Interviewer: The target is a putative two-component system response regulatory protein from the Microgenomates group. Its sequence is: MNNMKICPKVLIVEDDKLIAKAMSIQFKSANFKVKIAKNGDEALDILNKWVPSAVILDILMPEKDGFEVLTEIKKTEKLKGMPVLIASNLNQEKDVLKGIKLSAAEFFVKSNMDLQEIVRKTLYYIKMSDHGRKSLEV

The binder is a nanobody, numbered sequentially along its chain, and starts as: QVQLVESGGGLVQAGGSLRLSCAASGFTISDYTVAWYRQAPGKEREWVAAIFPYGGSTKYADSVKGRFTISRDNAKNTVYLQMNSLKPEDTAVYYCYVASRNEYWGQGTQVTVSA

Co-folded model of the target and the binder:
């Protein structure tokens, strides 16, 4: 491999410590740099100082709704192209509609998803969001 | 130039089927979430179905689950809505929708389901 390898970065926004740890282990095994935010305010504080390659976002959190975090990401110029993958135990129509309107890259139902699948999809969305591949973002 | 063009609408009897197409130009449609919305006369536009990028999830409004299927053909840069077991209540103009930095809508295609 002739290229200098840069580890992709992921922010996991998840208030359940066991779920966050399990995701972190899986992403680290795939050579990601990982940061964990336990709530929306912490997520936004991290994002102010650190631009990850992707965010895994739980929409059911105390204090700040995950959709509020997604809204702030979309308002922030340096973060607009960053893929946000929603991971939730809820699959109600209203939640799907918000994810669609806020251009979430994916909407996982956590009870149905293999962690290895989440990592693979995250890598795909990072690749697809890179270098102007999405012409609508130009 | 970005464009979404719906086609495949028409008049069909209740219980029948139609397949709608949303053809994209100026961008690669499979990189984006694509949704179908519909609007009956005098009513607000309502969501019908969505397909997420990267072999991603498909989602459906409760009113169409089990009857409608959203899919895509990357080679044709097109998203489809297969509508089966059509009811008069499905009568509407159907719109293709993509959200990114901007919202993009097609011009719509009329579906009319007669009793």
């Amino acid at each position: 491999m002739n290229n200098m390898k840069i580890c992709p970065k992921v922010l996991i926004v998840e208030d359940d410590k066991l779920i966050a740890k399990a995701m972190s282990i899986q992403f680290k095994s795939a050579n990601f740099k990982v940061k964990i935010a336990k709530n929306g305010d912490e997520a936004l504080d991290i994002l102010n100082k650190w631009v990850p390659s992707a965010v895994i976002l739980d929409i059911l959190m105390p204090e700040k709704d995950g959709f509020e975090v997604l809204t702030e990401i979309k308002k922030t110029e340096k973060l607009k192209g960053m893929p946000v993958l929603i991971a939730s135990n809820l699959n109600q129509e209203k939640d799907v509609l918000k994810g669609i309107k806020l251009s979430a890259a994916e909407f996982f139902v956590k009870s149905n998803m293999d962690l290895q699948e989440i990592v693979r999809k995250t890598l795909y969305y990072i690749k697809m969001s890179d270098h102007g591949r999405k012409s609508l973002e130009v | 130039q970005v464009q979404l063009v719906e086609s495949g609408g028409g008049l069909v009897q209740a219980g029948g089927s139609l397949r709608l197409s949303c053809a994209a130009s100026g961008f690669t449609i499979s990189d984006y979430t694509v949704a179908w919305y519909r609007q009956a006369p005098g009513k607000e536009r309502e969501w019908v179905a969505a397909i997420f990028p990267y072999g991603g999830s498909t989602k459906y409004a409760d009113s169409v689950k089990g009857r409608f299927t959203i899919s895509r053909d990357n080679a044709k840069n097109t998203v489809y809505l297969q509508m089966n077991s059509l009811k008069p209540e499905d009568t509407a103009v159907y719109y293709c929708y993509v959200a990114s930095r901007n919202e993009y809508w097609g011009q719509g295609t009329q579906v009319t389901v007669s009793a």

How does it sit?

Designer: Every structure and binding effect here is computed, not measured. The binder's framework residues Y37 and W47 cover a target helix, with W47 spanning E93, V96, L97 and I100. CDR2 lies against the target's E106–F107 strand and helical Y124 and Y125. Parts of CDR1 and CDR3 reach the target's tail around L136. Each trial is compared with the parent, the best design so far.

Interviewer: The first trial combines Y32R, F52L and S100L. What happens?

Designer: The modelled interaction gets weaker. In the parent, Y32 and S100 touch target L136, and F52 rests against target E106 and F107. The variant cannot be placed reliably, so its new contacts are unknown.

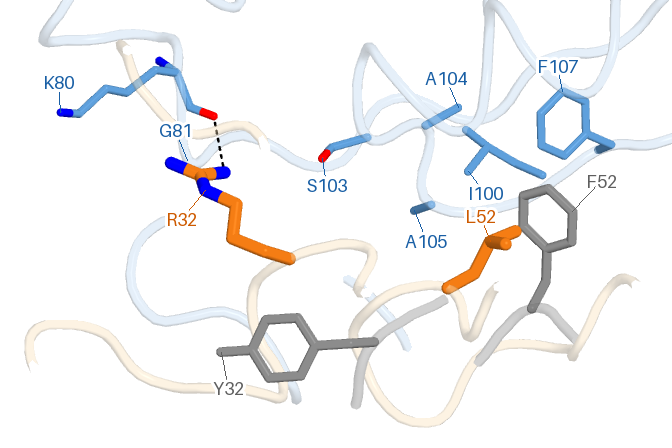
F52L and Y32R near target I100, A105 and F107, with old side chains gray, new ones orange and target residues blue. Here and below, any dashes link polar atoms that lie close in one sampled model; the text counts only contacts that most of the models share.

Interviewer: And F52L alone?

Designer: It is strongly disfavored by the calculation, leaving no dependable pose. Leucine keeps the hydrophobicity but loses the flat ring, which suggests that the target strand suits an aromatic partner.

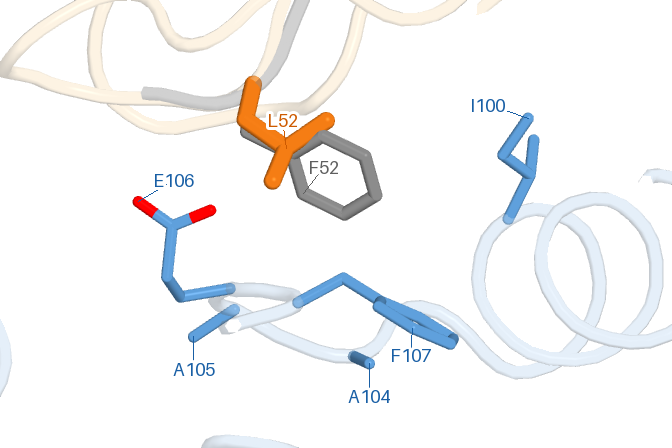
F52L, overlaid on the parent's pose, beside target E106 and F107.

Interviewer: What about F27W, Y32F and R101Q?

Designer: The modelled interaction is essentially unchanged, and the parent stays. F27 and Y32 touch target L136, Y32 hydrogen-bonds to the tail's backbone, and R101 meets target E137. None of their replacements keeps a persistent contact, so the tail may contribute little.

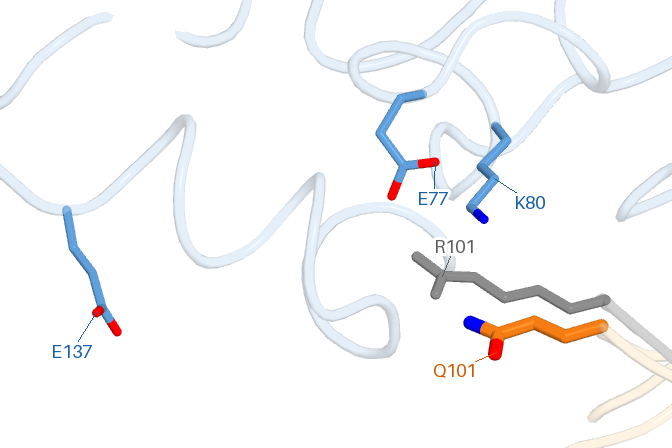
R101Q with target E77, K80 and E137.

Interviewer: How do F52Q and Y54E fare?

Designer: The modelled interaction gets much weaker, and the placement becomes uncertain. Two CDR2 rings give way to polar side chains, including the one against target Y124 and Y125. Lost aromatic packing is a plausible cause.

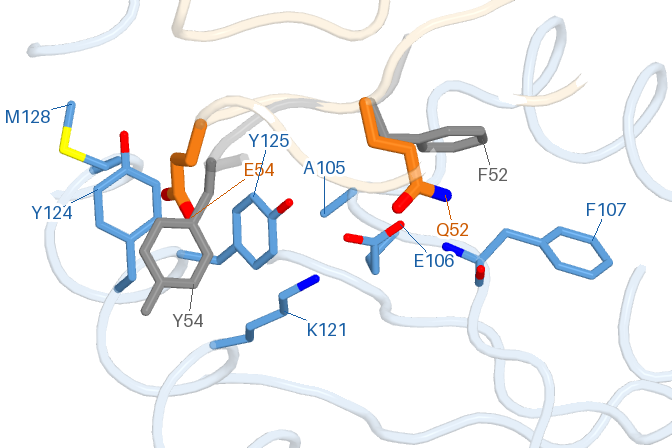
F52Q and Y54E, overlaid on the parent's pose, near target F107, Y124 and Y125.

Interviewer: Suppose the substitutions are A35V and Y54V.

Designer: The calculation heavily disfavors them and settles on no pose. Valine could crowd target I100 where A35 sits, or fall short of the target tyrosines that Y54 reaches.

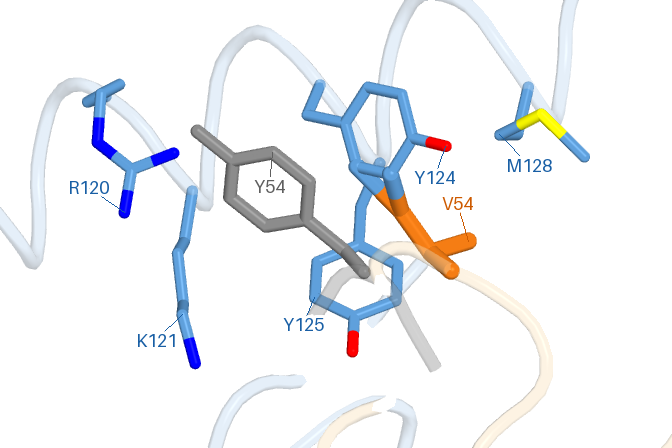
Y54V beside target K121, Y124 and Y125.

Interviewer: What do P53S and E103Q do?

Designer: They weaken the modelled interaction, with no trustworthy placement. P53's backbone hydrogen-bonds to target Y125, while E103 in CDR3 only grazes target K101. Serine may loosen a turn that proline holds in shape.

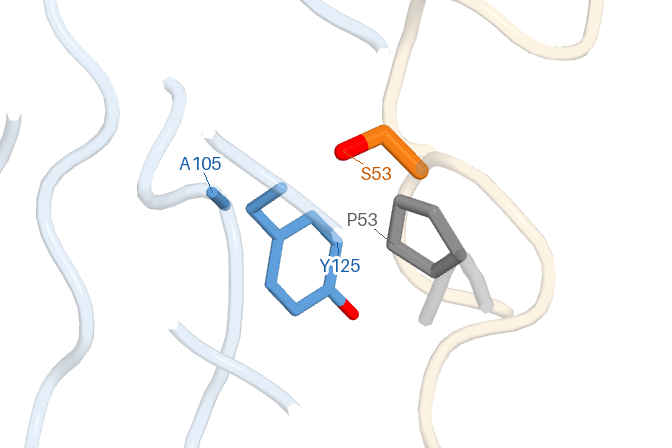
P53S near target A105 and Y125.

Interviewer: Next come F52E, S100D and Y104W.

Designer: These are sharply disfavored by the calculation, and the pose is unresolved. Glutamate would replace the F52 ring with a negative charge beside target E106. The CDR3 changes also alter two residues touching target L136, so the cause may be shared.

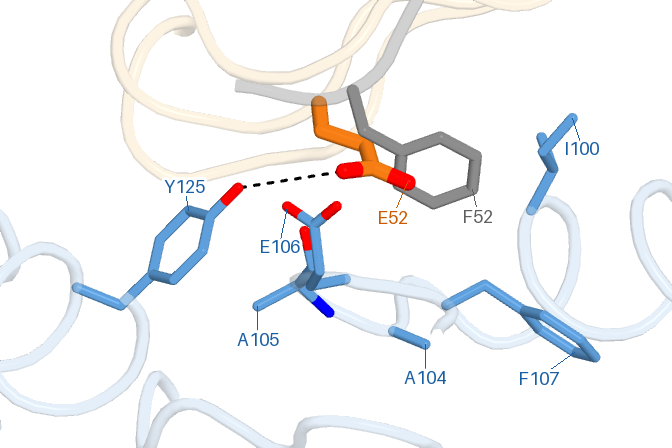
F52E beside target A105, E106 and F107.

Interviewer: And K59D with Y97R and V98P?

Designer: A far weaker modelled interaction results, without a clear pose. K59 hydrogen-bonds to target N91 and lies across V96 and F107, a span aspartate may miss. Meanwhile, arginine brings charge where Y97 meets target I100, and proline could distort the base of CDR3.

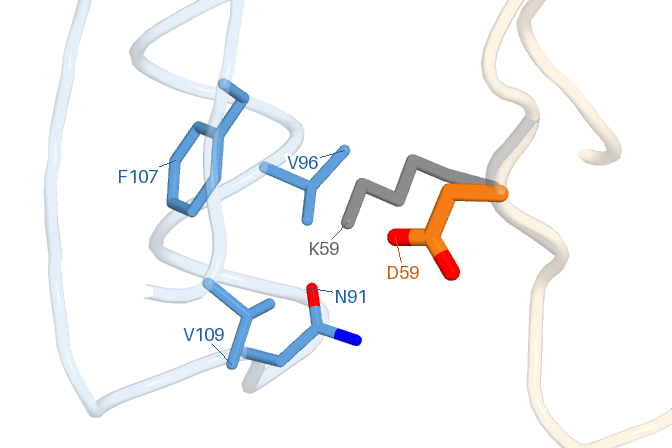
K59D, overlaid on the parent's pose, near target N91, V96 and F107.

Interviewer: What does S57G do by itself?

Designer: The modelled interaction weakens greatly, and no placement is convincing. S57 hydrogen-bonds to target E106 and the backbone of F107. Glycine removes the hydroxyl and adds flexibility, and either could undo that attachment.

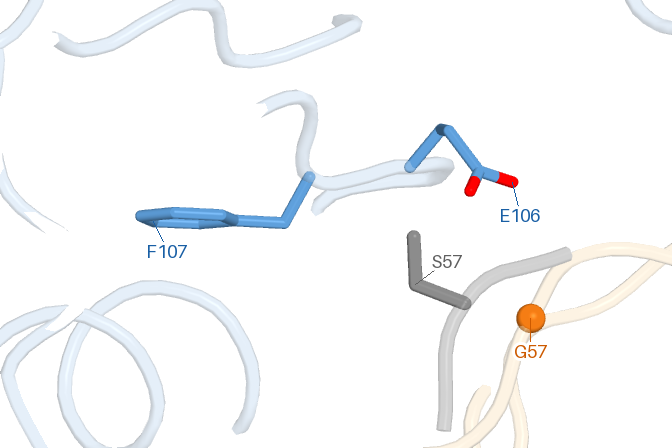
S57G beside target E106 and F107.

Interviewer: How about Y54F, K59N and R101H?

Designer: The calculation disfavors the combination and leaves its pose in doubt. Position 54 keeps a ring for the target tyrosines but loses its hydroxyl. Asparagine shortens the reach toward target N91, and histidine replaces the arginine touching target E137. Their effects cannot be separated.

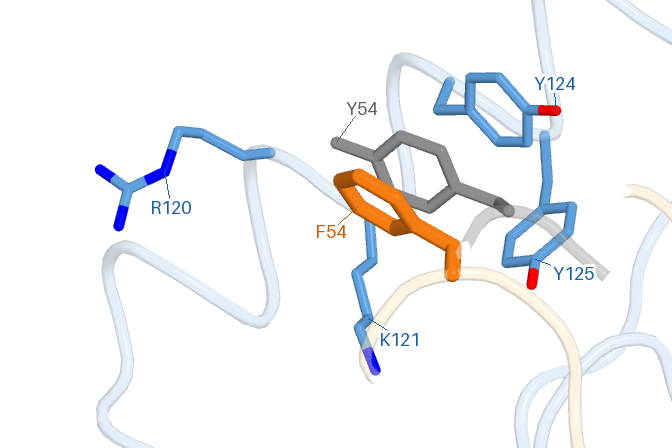
Y54F with target K121, Y124 and Y125.

Interviewer: Take P53A, S57A and Y104G.

Designer: The modelled interaction is much weaker, with no reliable arrangement. Together they remove the proline beside target Y125, the hydroxyl at the target strand and a ring against target L136. The lost hydroxyl echoes S57G, though any could matter.

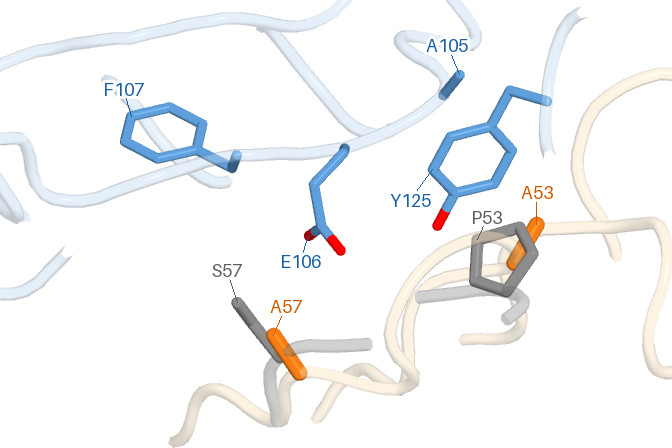
P53A and S57A, overlaid on the parent's pose, near target E106, F107 and Y125.

Interviewer: What comes of Y97H and R101N?

Designer: The modelled interaction gets stronger, and this becomes the parent. Neither new residue holds a lasting contact, whereas Y97 touched target I100 and R101 touched target E137. The backbone bonds from A99 and S100 to target S103 also disappear, while F52 gains contact with target I100. These contacts don't readily explain the gain.

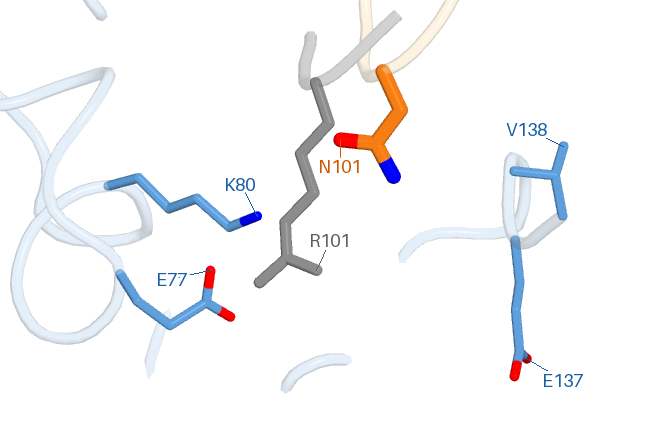
R101N with target E77, K80 and E137.

Interviewer: On that parent, what about T33V, Y54I and K59R?

Designer: They are strongly disfavored by the calculation, which finds no secure pose. T33 touches target I100, Y54 covers target Y124, Y125 and M128, and K59 bonds to the backbone of target F107. Losing the ring at 54 is one suspect, and arginine's bulk another.

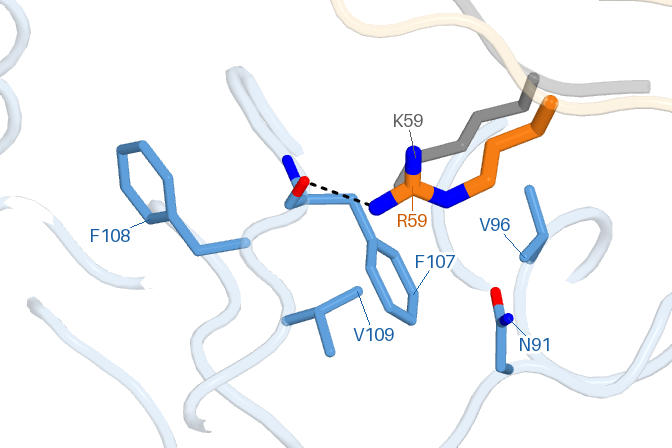
K59R near target N91, V96 and F107.

Interviewer: And K59H alone?

Designer: The calculation favors it, so it is carried forward. Histidine keeps lysine's contacts with target V96 and F107, including the bond to that backbone. It also restores the hydrogen bond to target N91, absent in the parent. Its compact ring seems to suit both packing and bonding here.

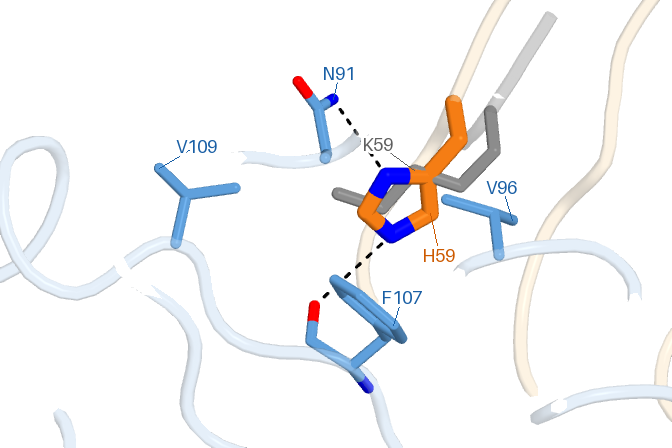
K59H with target N91, V96 and F107.

Interviewer: What follows from F52Y, S57N and A99G?

Designer: The modelled interaction gets weaker. Y52 keeps target A105, E106 and F107 but loses I100. N57 still bonds to the strand and adds a bond to target K121. Elsewhere, T33 loses target I100, and Y54 loses its packing against target Y125 and M128. Neither alanine nor glycine at 99 holds a contact, so any effect there is probably indirect.

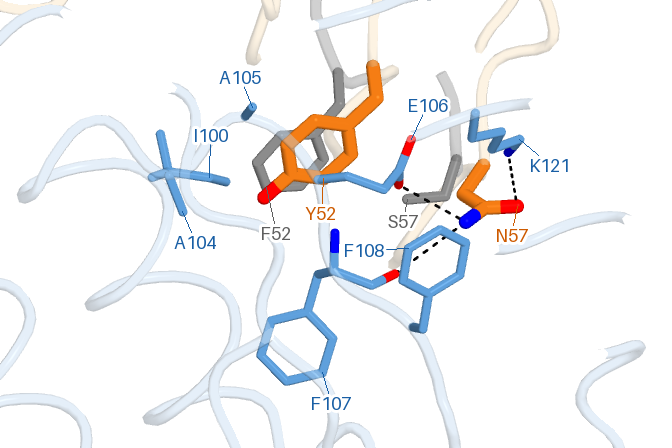
F52Y and S57N near target E106, F107 and K121.

Interviewer: And Y32N together with F52Y and S57N?

Designer: This set is favored by the calculation and becomes the parent. Y52 and N57 hold the target strand, and the pose shifts. Y37 gains target L97, P53 meets target Y124, and Y54 hydrogen-bonds to target E117. T33 loses target I100, P53 its bond to target Y125, and Y54 its contact with target M128. Position 32 has no persistent contact before or after. The contrast with the previous trial could reflect gaining N32, keeping A99, or both.

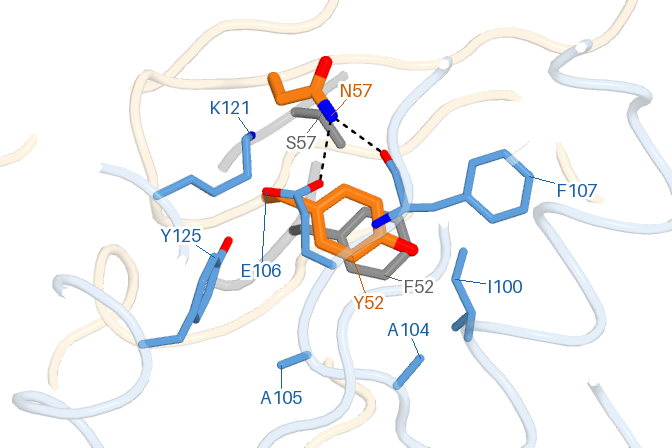
F52Y and S57N near target E106, F107 and Y125.

Interviewer: What about T33S, Y52H and Y54F?

Designer: The modelled interaction gets far weaker, and the pose is unsettled. T33 only brushes target A105, but histidine shrinks the ring against the target strand, and phenylalanine cannot make Y54's side-chain bond to target E117. Either aromatic change could contribute.

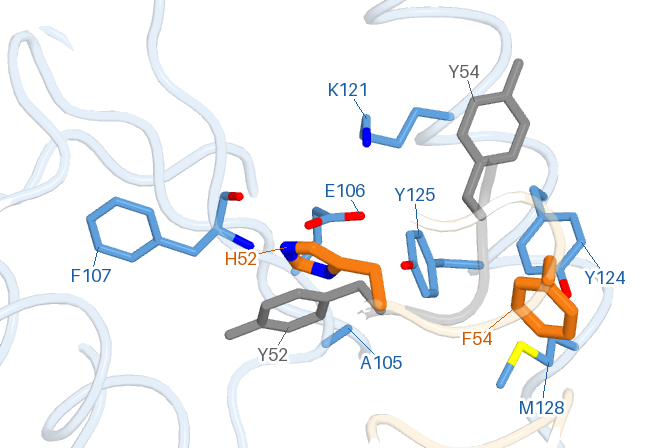
Y54F and Y52H, overlaid on the parent's pose, near target F107, Y124 and Y125.

Interviewer: How do Y52F, N57R and H59K fare?

Designer: The calculation disfavors them by a wide margin, with no dependable placement. All three positions contact the target strand. Earlier parents accommodate F52 and K59, so arginine may be too long to bond to target E106 and F107 as N57 does, though it is not isolated.

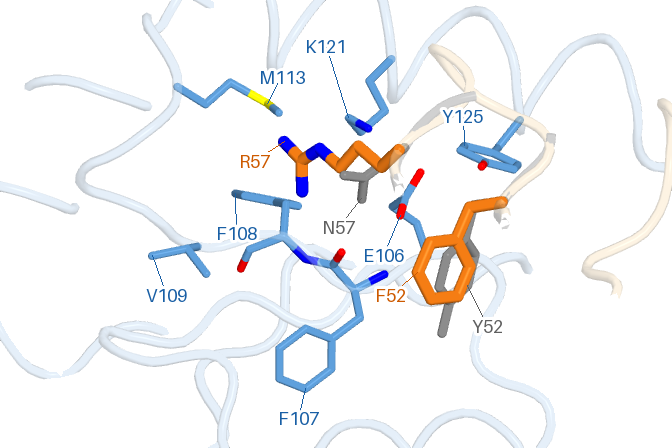
Y52F and N57R, overlaid on the parent's pose, near target E106, F107 and K121.

Interviewer: Which design is best overall?

Designer: The one carrying Y32N, F52Y, S57N, K59H, Y97H and R101N. Its modelled interaction is much stronger than the start's, and its interface is confidently predicted. Its sequence is: QVQLVESGGGLVQAGGSLRLSCAASGFTISDNTVAWYRQAPGKEREWVAAIYPYGGNTHYADSVKGRFTISRDNAKNTVYLQMNSLKPEDTAVYYCHVASNNEYWGQGTQVTVSA

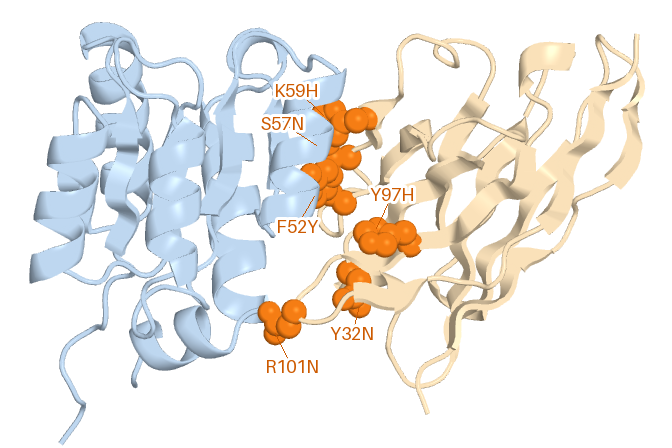
The final complex, with the target pale blue, the binder pale orange and side chains differing from the start as orange spheres.

Interviewer: What does this target want from a binder?

Designer: The predictions favor an interface carried by CDR2 and the framework. Against the target's E106–F107 strand, they favor phenylalanine or tyrosine at binder position 52 and a small hydrogen-bonding side chain, serine or asparagine, at 57. Histidine at 59 links that strand to target N91 and V96. The best design keeps P53 and Y54 against the target helix from E117 to M128. Its framework residues Y37 and W47, never varied, cover the helix around target L97, while contacts with the target's tail appear dispensable.

The clearest things to avoid are leucine at 52 and glycine at 57, each disfavored alone. Every combination replacing P53 or Y54 is also disfavored, as are those putting a charge at 52 or 57, though there the individual causes remain uncertain.